Designing a nanobody against a rhodanese-related sulfurtransferase

The target is a rhodanese-related sulfurtransferase from Endozoicomonas, possibly just one domain of it. The site is a mostly helical surface with adjoining loop residues. All structures and binding outcomes here are computed, not measured.

Target sequence: MSASKLHYFFALFLTVLCNHLFAGELDQAKAYDKHYPEIKYQDLRKSIDAGEVFIIDVNSEQTYKQGHLPTAVSMVDEKKLEERMPFNKDYPIVVYCGGPQCTAWYKGADFAAARGYNSIRHYKGGLKDWKAQGERLSTTAN

Starting nanobody: QVQLVETGGGLVQPGGSLRLSCTASGFTLSGYFMTWYRQAPGKQRELVAVISGSGSRTNYTDSVRGRFTISRDNTKNMVYLQMNSLKPEDTAVYYCNVPWLESWGQGTQVTVSS

Predicted complex (target, then binder):
């Protein structure tokens, strides 16, 4: 088999494999992202400034105490969190954790959905993006 | 304790149908994403279907799309997988799971054989 024929065969094979891998493969992360849409830093900042968002921090107790987004309530004590959540079930809820690779927010989003909240988004960038935007973290016990 | 229990498996001929059920004890499934996985002998566990907490969003792996239907009845605390047009390739142990929960049930065996 000549080198030119081998190169064409290899290139065609790789193209078919790439198309197959992207064609409708089920992805848990995509399902969550589609159901609980992302909120970007700019819109989150505006909502915080307007006092128009309830923010759930799903990080560990230690991480929360070391620094969290302004006004964020920890999920560590779920009973306390539930008591703090808005009476209005259409009130905007945002969940976050440490950064883009963190999936702990799935639990926070499902927690809110299970309690009837209808406007749930996630801040994918989490603590990492918040700091990268030049923002300070709060240590207030909310 | 949260426990997920899968039922409804069995032996069926190619082209046949089965309905799998998933329920939880000590836990209300309403509002939670639920998934069905399967594991064939000697293979890794693979994602089959997903359903959102309300049931408003579903998705499937390509090999079962059009043949399997995931659904839920939140009043009964149940999630289902209706499997139609079954093929020998669907032979596996089937599991339900909540994606962020690190606990697995025993599964239910589905065997498609002539």
């Amino acid at each position: 088999m000549s080198a030119s024929k081998l190169h064409y065969f290899f290139a065609l094979f790789l193209t078919v494999l790439c198309n197959h891998l992207f064609a409708g493969e089920l992805d848990q992360a995509k399902a969550y992202d589609k159901h609980y849409p992302e909120i970007k830093y700019q819109d989150l900042r505006k909502s915080i400034d307007a006092g128009e968002v309830f923010i759930i921090d799903v990080n560990s107790e230690q991480t929360y105490k070391q620094g969290h987004l302004p006004t964020a309530v920890s999920m560590v004590d779920e009973k306390k969190l539930e008591e703090r959540m808005p009476f209005n079930k259409d009130y905007p809820i945002v969940v976050y954790c440490g950064g883009p690779q963190c999936t702990a927010w799935y639990k926070g989003a499902d927690f809110a959905a299970a309690r009837g909240y209808n406007s749930i988004r996630h801040y994918k960038g989490g603590l990492k993006d918040w700091k990268a935007q030049g923002e300070r973290l709060s240590t207030t016990a909310n | 304790q949260v426990q997920l229990v899968e039922t409804g498996g069995g032996l069926v001929q190619p082209g046949g149908s089965l309905r799998l059920s998933c329920t939880a004890s000590g836990f209300t499934l309403s509002g939670y994403f639920m998934t069905w996985y399967r594991q064939a002998p000697g293979k890794q566990r693979e994602l089959v279907a997903v359903i959102s907490g309300s049931g408003s969003r579903t998705n499937y792996t390509d090999s079962v799309r059009g043949r399997f239907t995931i659904s839920r009845d939140n009043t009964k605390n149940m999630v289902y997988l209706q499997m139609n047009s079954l093929k020998p390739e669907d032979t596996a142990v089937y599991y339900c799971n909540v994606p962020w929960l690190e606990s697995w049930g025993q599964g239910t065996q589905v065997t498609v054989s002539s």

The site spans two stretches of the target, G24 to Y36 and Y106 to R115. Numbering is sequential along each chain, with no antibody scheme. Every change is in the binder, and each candidate is built from and compared with the incumbent, the best design so far.

1. Does the candidate with T35->S and S54->N bind less well than the starting design? Prediction: no, it binds better. In CDR1, serine grazes target Q28 just as threonine did. In CDR2, N54 brushes target H35, where serine had no steady contact. These small differences do not clearly explain the gain or assign it to either change. Both carry forward.

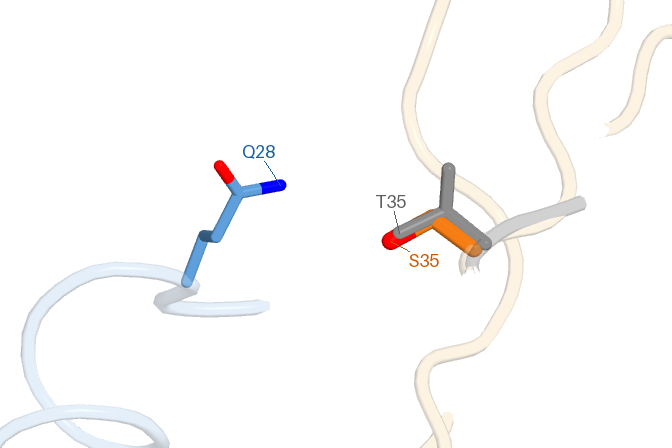
T35->S beside target Q28, with the old side chain gray, the new one orange and target residues blue. The close-ups each come from a single predicted structure, whose polar contacts are dashed; the description keeps to bonds found in a majority of the models.

2. In which direction do S30->N and F33->R, both in CDR1, push binding? Prediction: sharply downward, with no reliable placement on the target. S30 only skims target A114, but F33 nestles against target A31, Y32, H35 and Y36, and its backbone hydrogen-bonds to target D110. Losing that ring is the likelier cause, though the changes are not separated. The incumbent stays.

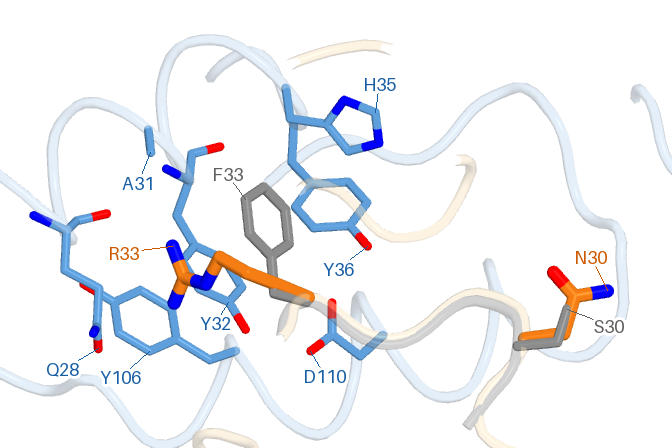
F33->R and S30->N overlaid on the incumbent's pose, near target A31, Y32, H35, Y36 and D110.

3. Would R57->T, in CDR2, loosen the binder's grip? Prediction: no, the grip tightens. Arginine lies against target K34 and H35, putting its positive charge near the lysine's. Threonine keeps those contacts, adds target A31 and hydrogen-bonds to H35. Elsewhere, binder F33 gains side contact with target D110, while binder V50 loses target L26. Relief of repulsion and the new bond plausibly explain the gain. T57 carries forward.

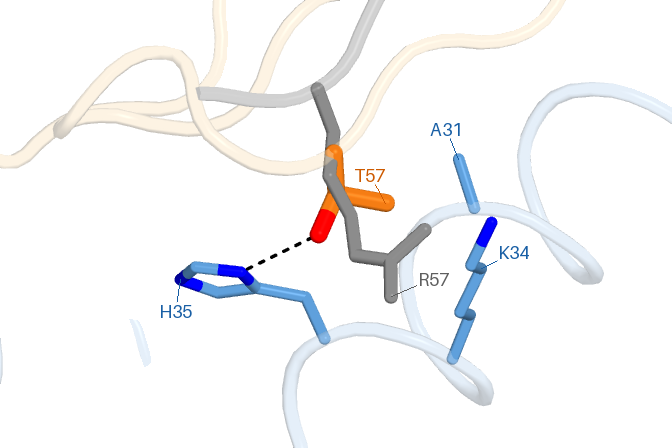
R57->T beside target A31, K34 and H35.

4. How do F33->V and P99->N alter the interaction? Prediction: it is greatly diminished, and no dependable complex emerges. Valine is much smaller than the ring it replaces, and asparagine puts a polar group where CDR3's proline rests against target Q28 and Y32. Either could be responsible. Neither is kept.

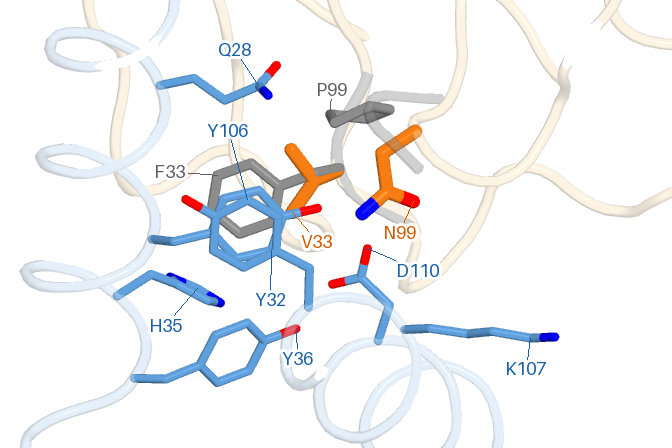
F33->V and P99->N overlaid on the incumbent's pose, near target Q28, Y32, H35 and Y36.

5. If only improvements are worth making, does Y32->I with S52->G qualify? Prediction: it does not; binding is about flat. In CDR1, isoleucine keeps the tyrosine's contact with target D110 but loses A114. In CDR2, glycine only grazes target H35, which serine lay against. Binder F33 loses its packing with target Y36 and D110, while binder V50 regains target L26. Both positions seem to allow some latitude. The incumbent stays.

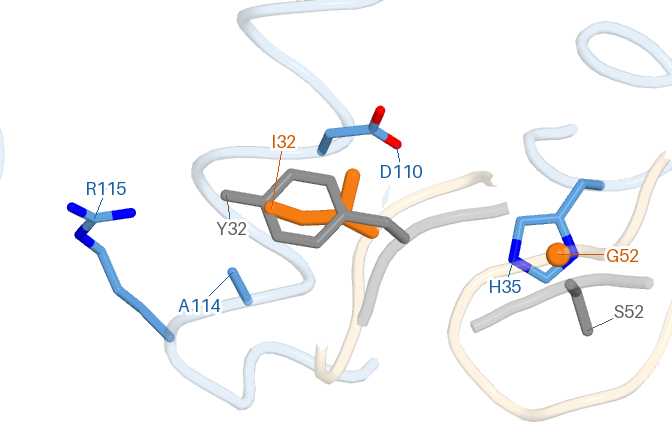
Y32->I and S52->G beside target H35, D110 and A114.

6. Does the candidate with F33->E and S52->I bind less well than the incumbent? Prediction: yes, far less well, with no trustworthy binding position. Glutamate would bring a negative charge into the ring's aromatic surroundings, near acidic target D110. Isoleucine might also crowd target H35. Both changes are dropped.

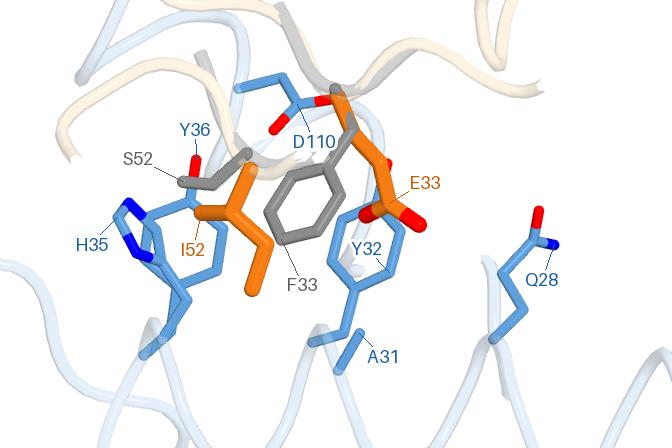
F33->E and S52->I overlaid on the incumbent's pose, near target Y32, H35, Y36 and D110.

7. Which way do N59->H and P99->G move binding? Prediction: downward. In CDR2, histidine touches target L26 and K30 but gives up asparagine's contact and backbone hydrogen bond with target D27. Glycine bonds through its backbone to target Q28, yet loses proline's packing against Q28 and Y32. Binder F33 also loses its packing with target D110. Lost contact and a more flexible CDR3 may outweigh the new bond. The incumbent stays.

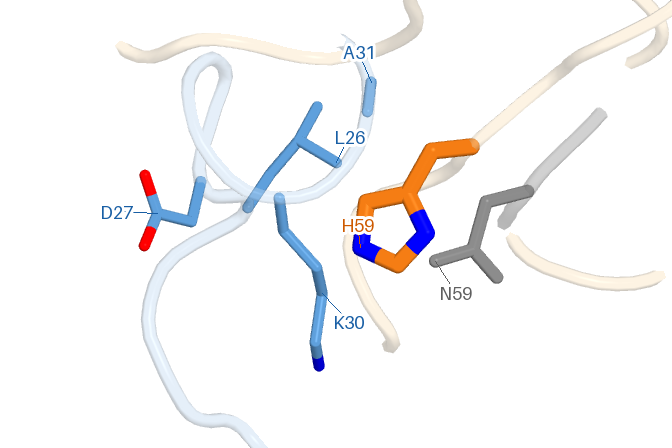
N59->H beside target L26, D27, K30 and A31.

8. Would the binder lose grip with M34->T, in CDR1? Prediction: no, its grip stays about the same. Neither side chain has steady contact with the target, which fits the outcome. Binder V50 picks up target L26, and binder T57 loses target A31. The change is not adopted.

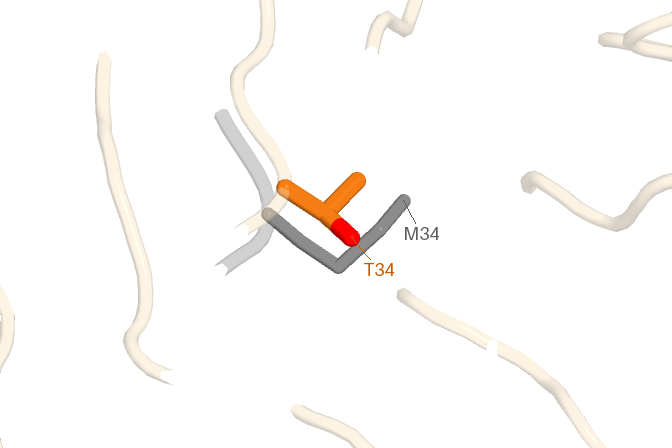
M34->T, with no target residue near enough to be drawn.

9. What does F33->N do to the interaction? Prediction: it is greatly diminished, and the binder cannot be placed with confidence. This single change shows that replacing F33 can be enough to undo the modelled complex. Small, polar asparagine presumably cannot fill the space among target A31, Y32, H35 and Y36. F33 stays.

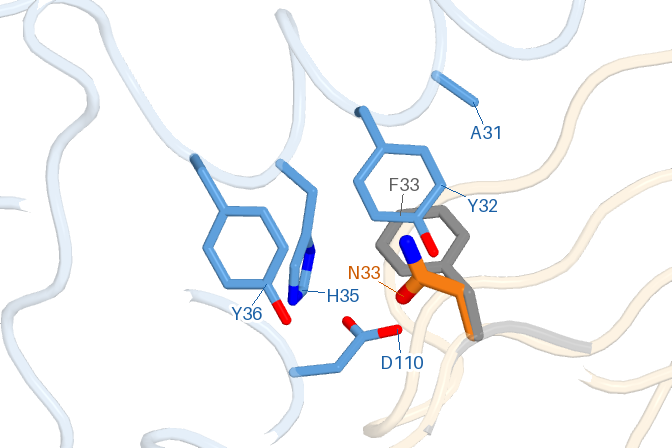
F33->N overlaid on the incumbent's pose, near target A31, Y32, H35, Y36 and D110.

10. On a budget that covers only gains, does Y32->R with P99->D qualify? Prediction: it does not; binding falls steeply and no credible docking remains. Arginine replaces a ring lying on target D110 and A114, not far from positive target R115. Aspartate would press a charge against target Q28 and Y32. Either might be costly, even with binder F33 intact. Neither is kept.

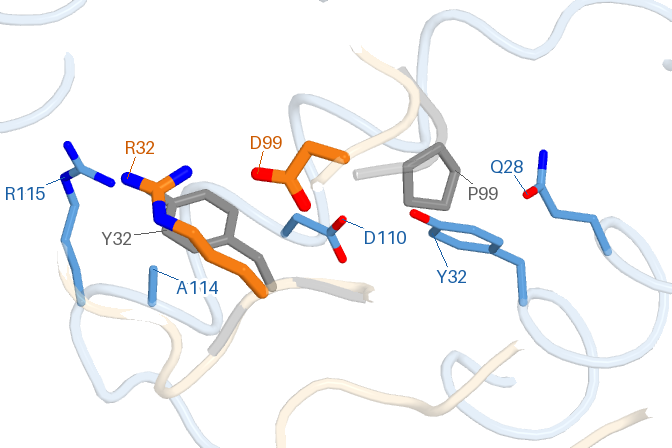
P99->D and Y32->R overlaid on the incumbent's pose, near target Q28, Y32, D110, A114 and R115.

11. Is the candidate with Y32->F and F33->K a weaker binder than the incumbent? Prediction: yes, much weaker, with its position unresolved. The first change merely removes a hydroxyl from the ring beside target D110 and A114. Suspicion falls on the second, which swaps a well-surrounded ring for a flexible, charged chain. The incumbent stays.

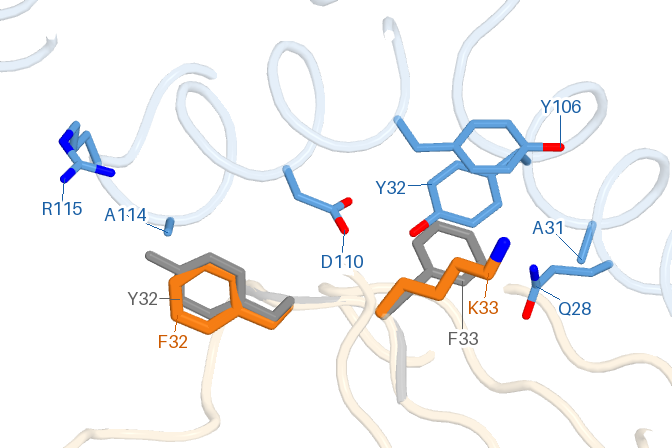
F33->K and Y32->F overlaid on the incumbent's pose, near target A31, Y32, D110 and A114.

12. In which direction does Y32->F with F33->R push binding? Prediction: far downward, again without a reliable complex. Arginine could in principle pair with target D110, but it evidently does no better than lysine at standing in for the ring's contacts. Both changes are discarded.

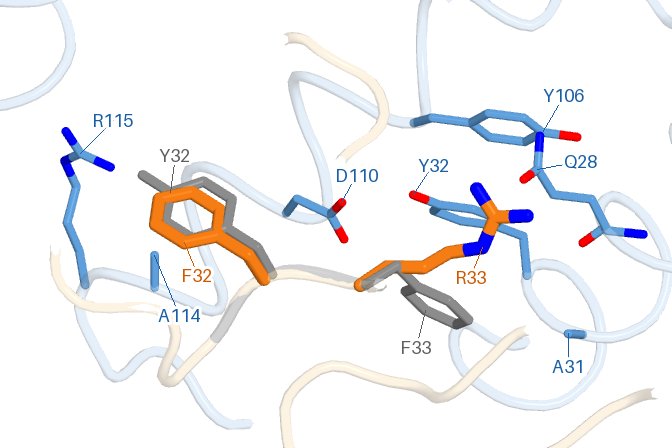
F33->R and Y32->F overlaid on the incumbent's pose, near target A31, Y32, D110 and A114.

13. Would F33->K with T57->K cost the binder its grip? Prediction: yes, the grip loosens greatly and no placement is convincing. Besides removing the ring, this candidate gives up threonine's hydrogen bond to target H35 and returns a positive charge beside target K34. The shares of the loss cannot be separated. The incumbent stays.

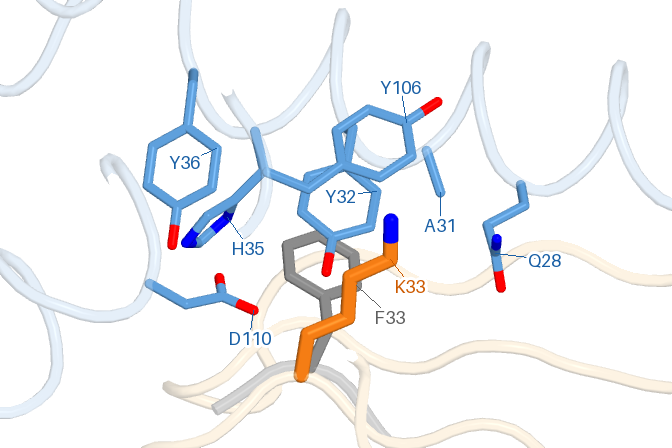
F33->K overlaid on the incumbent's pose, near target A31, Y32, H35, Y36 and D110.

14. How do F33->K and W100->F alter the interaction? Prediction: it is greatly diminished, leaving no dependable bound model. In CDR3, W100 lies against target Y106, K107 and D110 and hydrogen-bonds to D110, which a phenylalanine side chain cannot do. Since F33 is also replaced, this says little about position 100. Neither change is kept.

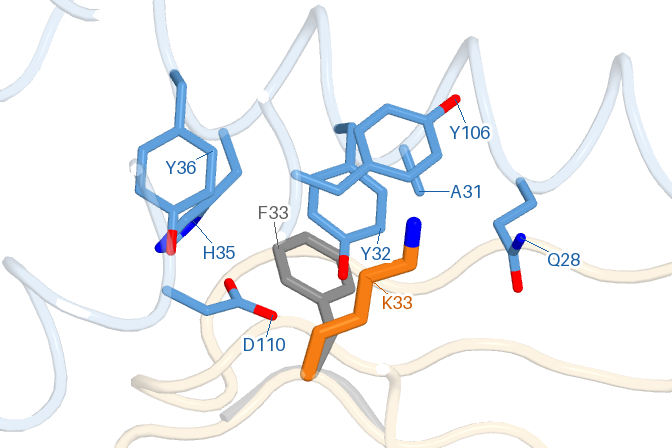
F33->K overlaid on the incumbent's pose, near target Y32, H35, Y36, Y106 and D110.

15. If a candidate must improve binding to be funded, does N59->M with P99->V qualify? Prediction: it does; binding goes up. Methionine trades asparagine's hold on target D27 for contact with L26, K30, A31 and K34, whose lysine stems offer nonpolar surface. Valine keeps target Q28 and Y32 and adds Y106. Binder V50 regains target L26, while binder T57 loses target A31, and binder W100 loses target Y106 and its bond to D110. Broader nonpolar contact seems to outweigh the lost bonds, though neither change is isolated. Both carry forward.

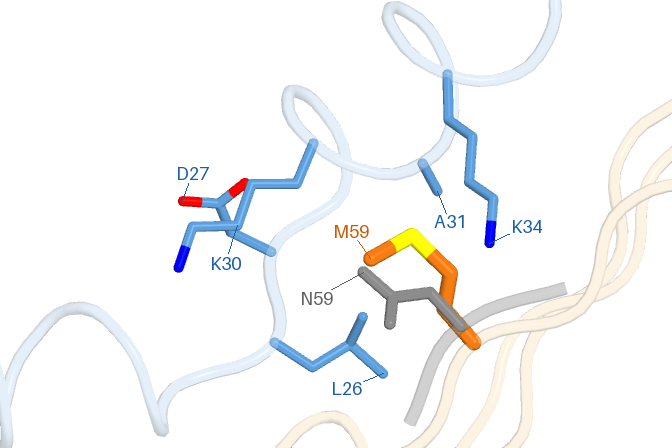
N59->M beside target L26, D27, K30, A31 and K34.

16. Does the candidate with S30->T and T57->S bind less well than the incumbent? Prediction: yes, less well. Position 30 skims target A114 either way. Serine at 57 keeps its contact and hydrogen bond with target H35 but loses K34, suggesting that threonine's methyl group is useful. The incumbent stays.

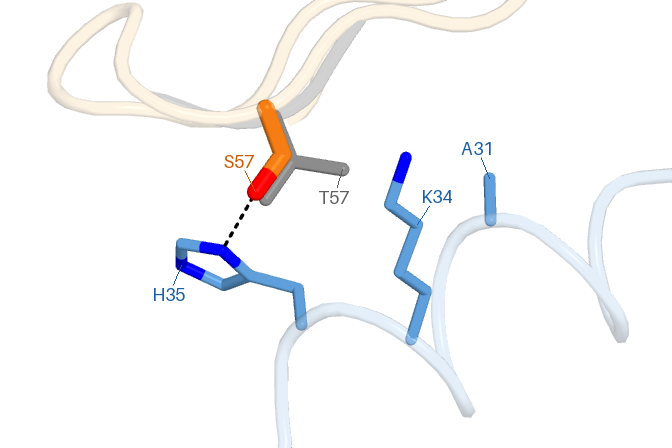
T57->S beside target A31, K34 and H35.

17. Which way do F33->K and V99->P move binding? Prediction: steeply downward, with no secure fit to the target. Valine's contacts with target Q28, Y32 and Y106 are at stake, but earlier incumbents docked with proline there, so losing the F33 ring is the likelier cause. Neither change is kept.

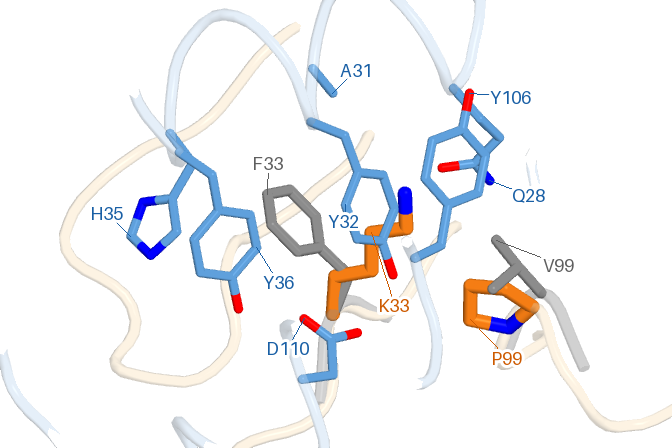
F33->K and V99->P overlaid on the incumbent's pose, near target Q28, Y32, H35, Y36 and Y106.

18. Would G31->Y with F33->L loosen the grip? Prediction: yes, greatly, and the bound arrangement is uncertain. In CDR1, G31 lightly touches target Y36, D110, A113 and A114, so tyrosine may not have room. Leucine is nonpolar but lacks phenylalanine's flat face. Either could account for the loss. The incumbent stays.

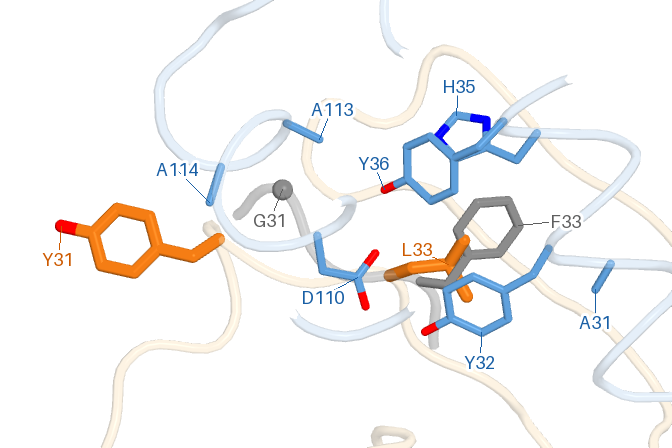
F33->L and G31->Y beside target Y32, H35, Y36, D110, A113 and A114.

The best design is candidate 15, carrying T35->S, S54->N, R57->T, N59->M and P99->V. It is predicted to bind far better than the start, with a confidently modelled interface.

Final nanobody: QVQLVETGGGLVQPGGSLRLSCTASGFTLSGYFMSWYRQAPGKQRELVAVISGNGSTTMYTDSVRGRFTISRDNTKNMVYLQMNSLKPEDTAVYYCNVVWLESWGQGTQVTVSS

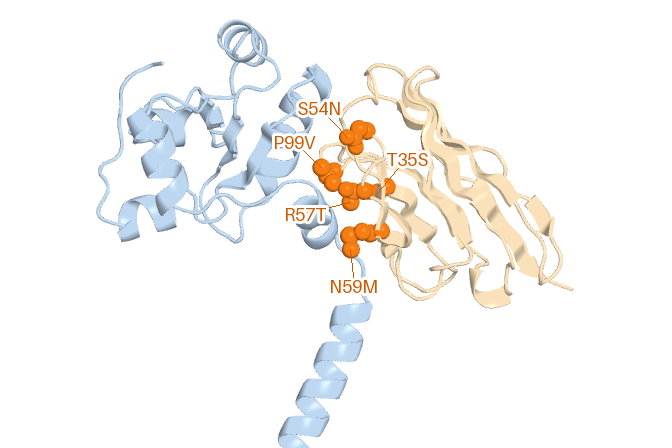
The final complex, with the target pale blue, the binder pale orange and side chains that differ from the start as orange spheres.

For this target, the predictions favor phenylalanine at binder position 33, set among target A31, Y32, H35, Y36 and D110. Every candidate replacing it fares far worse, though only asparagine is tested alone. At 57 they favor threonine, neutral and able to bond to target H35 while touching K34. They favor nonpolar side chains at 59 and 99, as a pair: methionine across target L26, K30, A31 and K34, and valine against target Q28, Y32 and Y106.

The favored design also has binder S35 and Y37 hydrogen-bonding to target Q28, with binder L47 and V50 covering target L26. Binder Y32, S52 and W100 rest against target D110, H35 and K107, respectively. The predictions argue against giving up the ring at 33 or placing a positive charge at 57. With less certainty, since these changes never come alone, they also disfavor glycine, asparagine or aspartate at 99 and a bulky side chain at 31.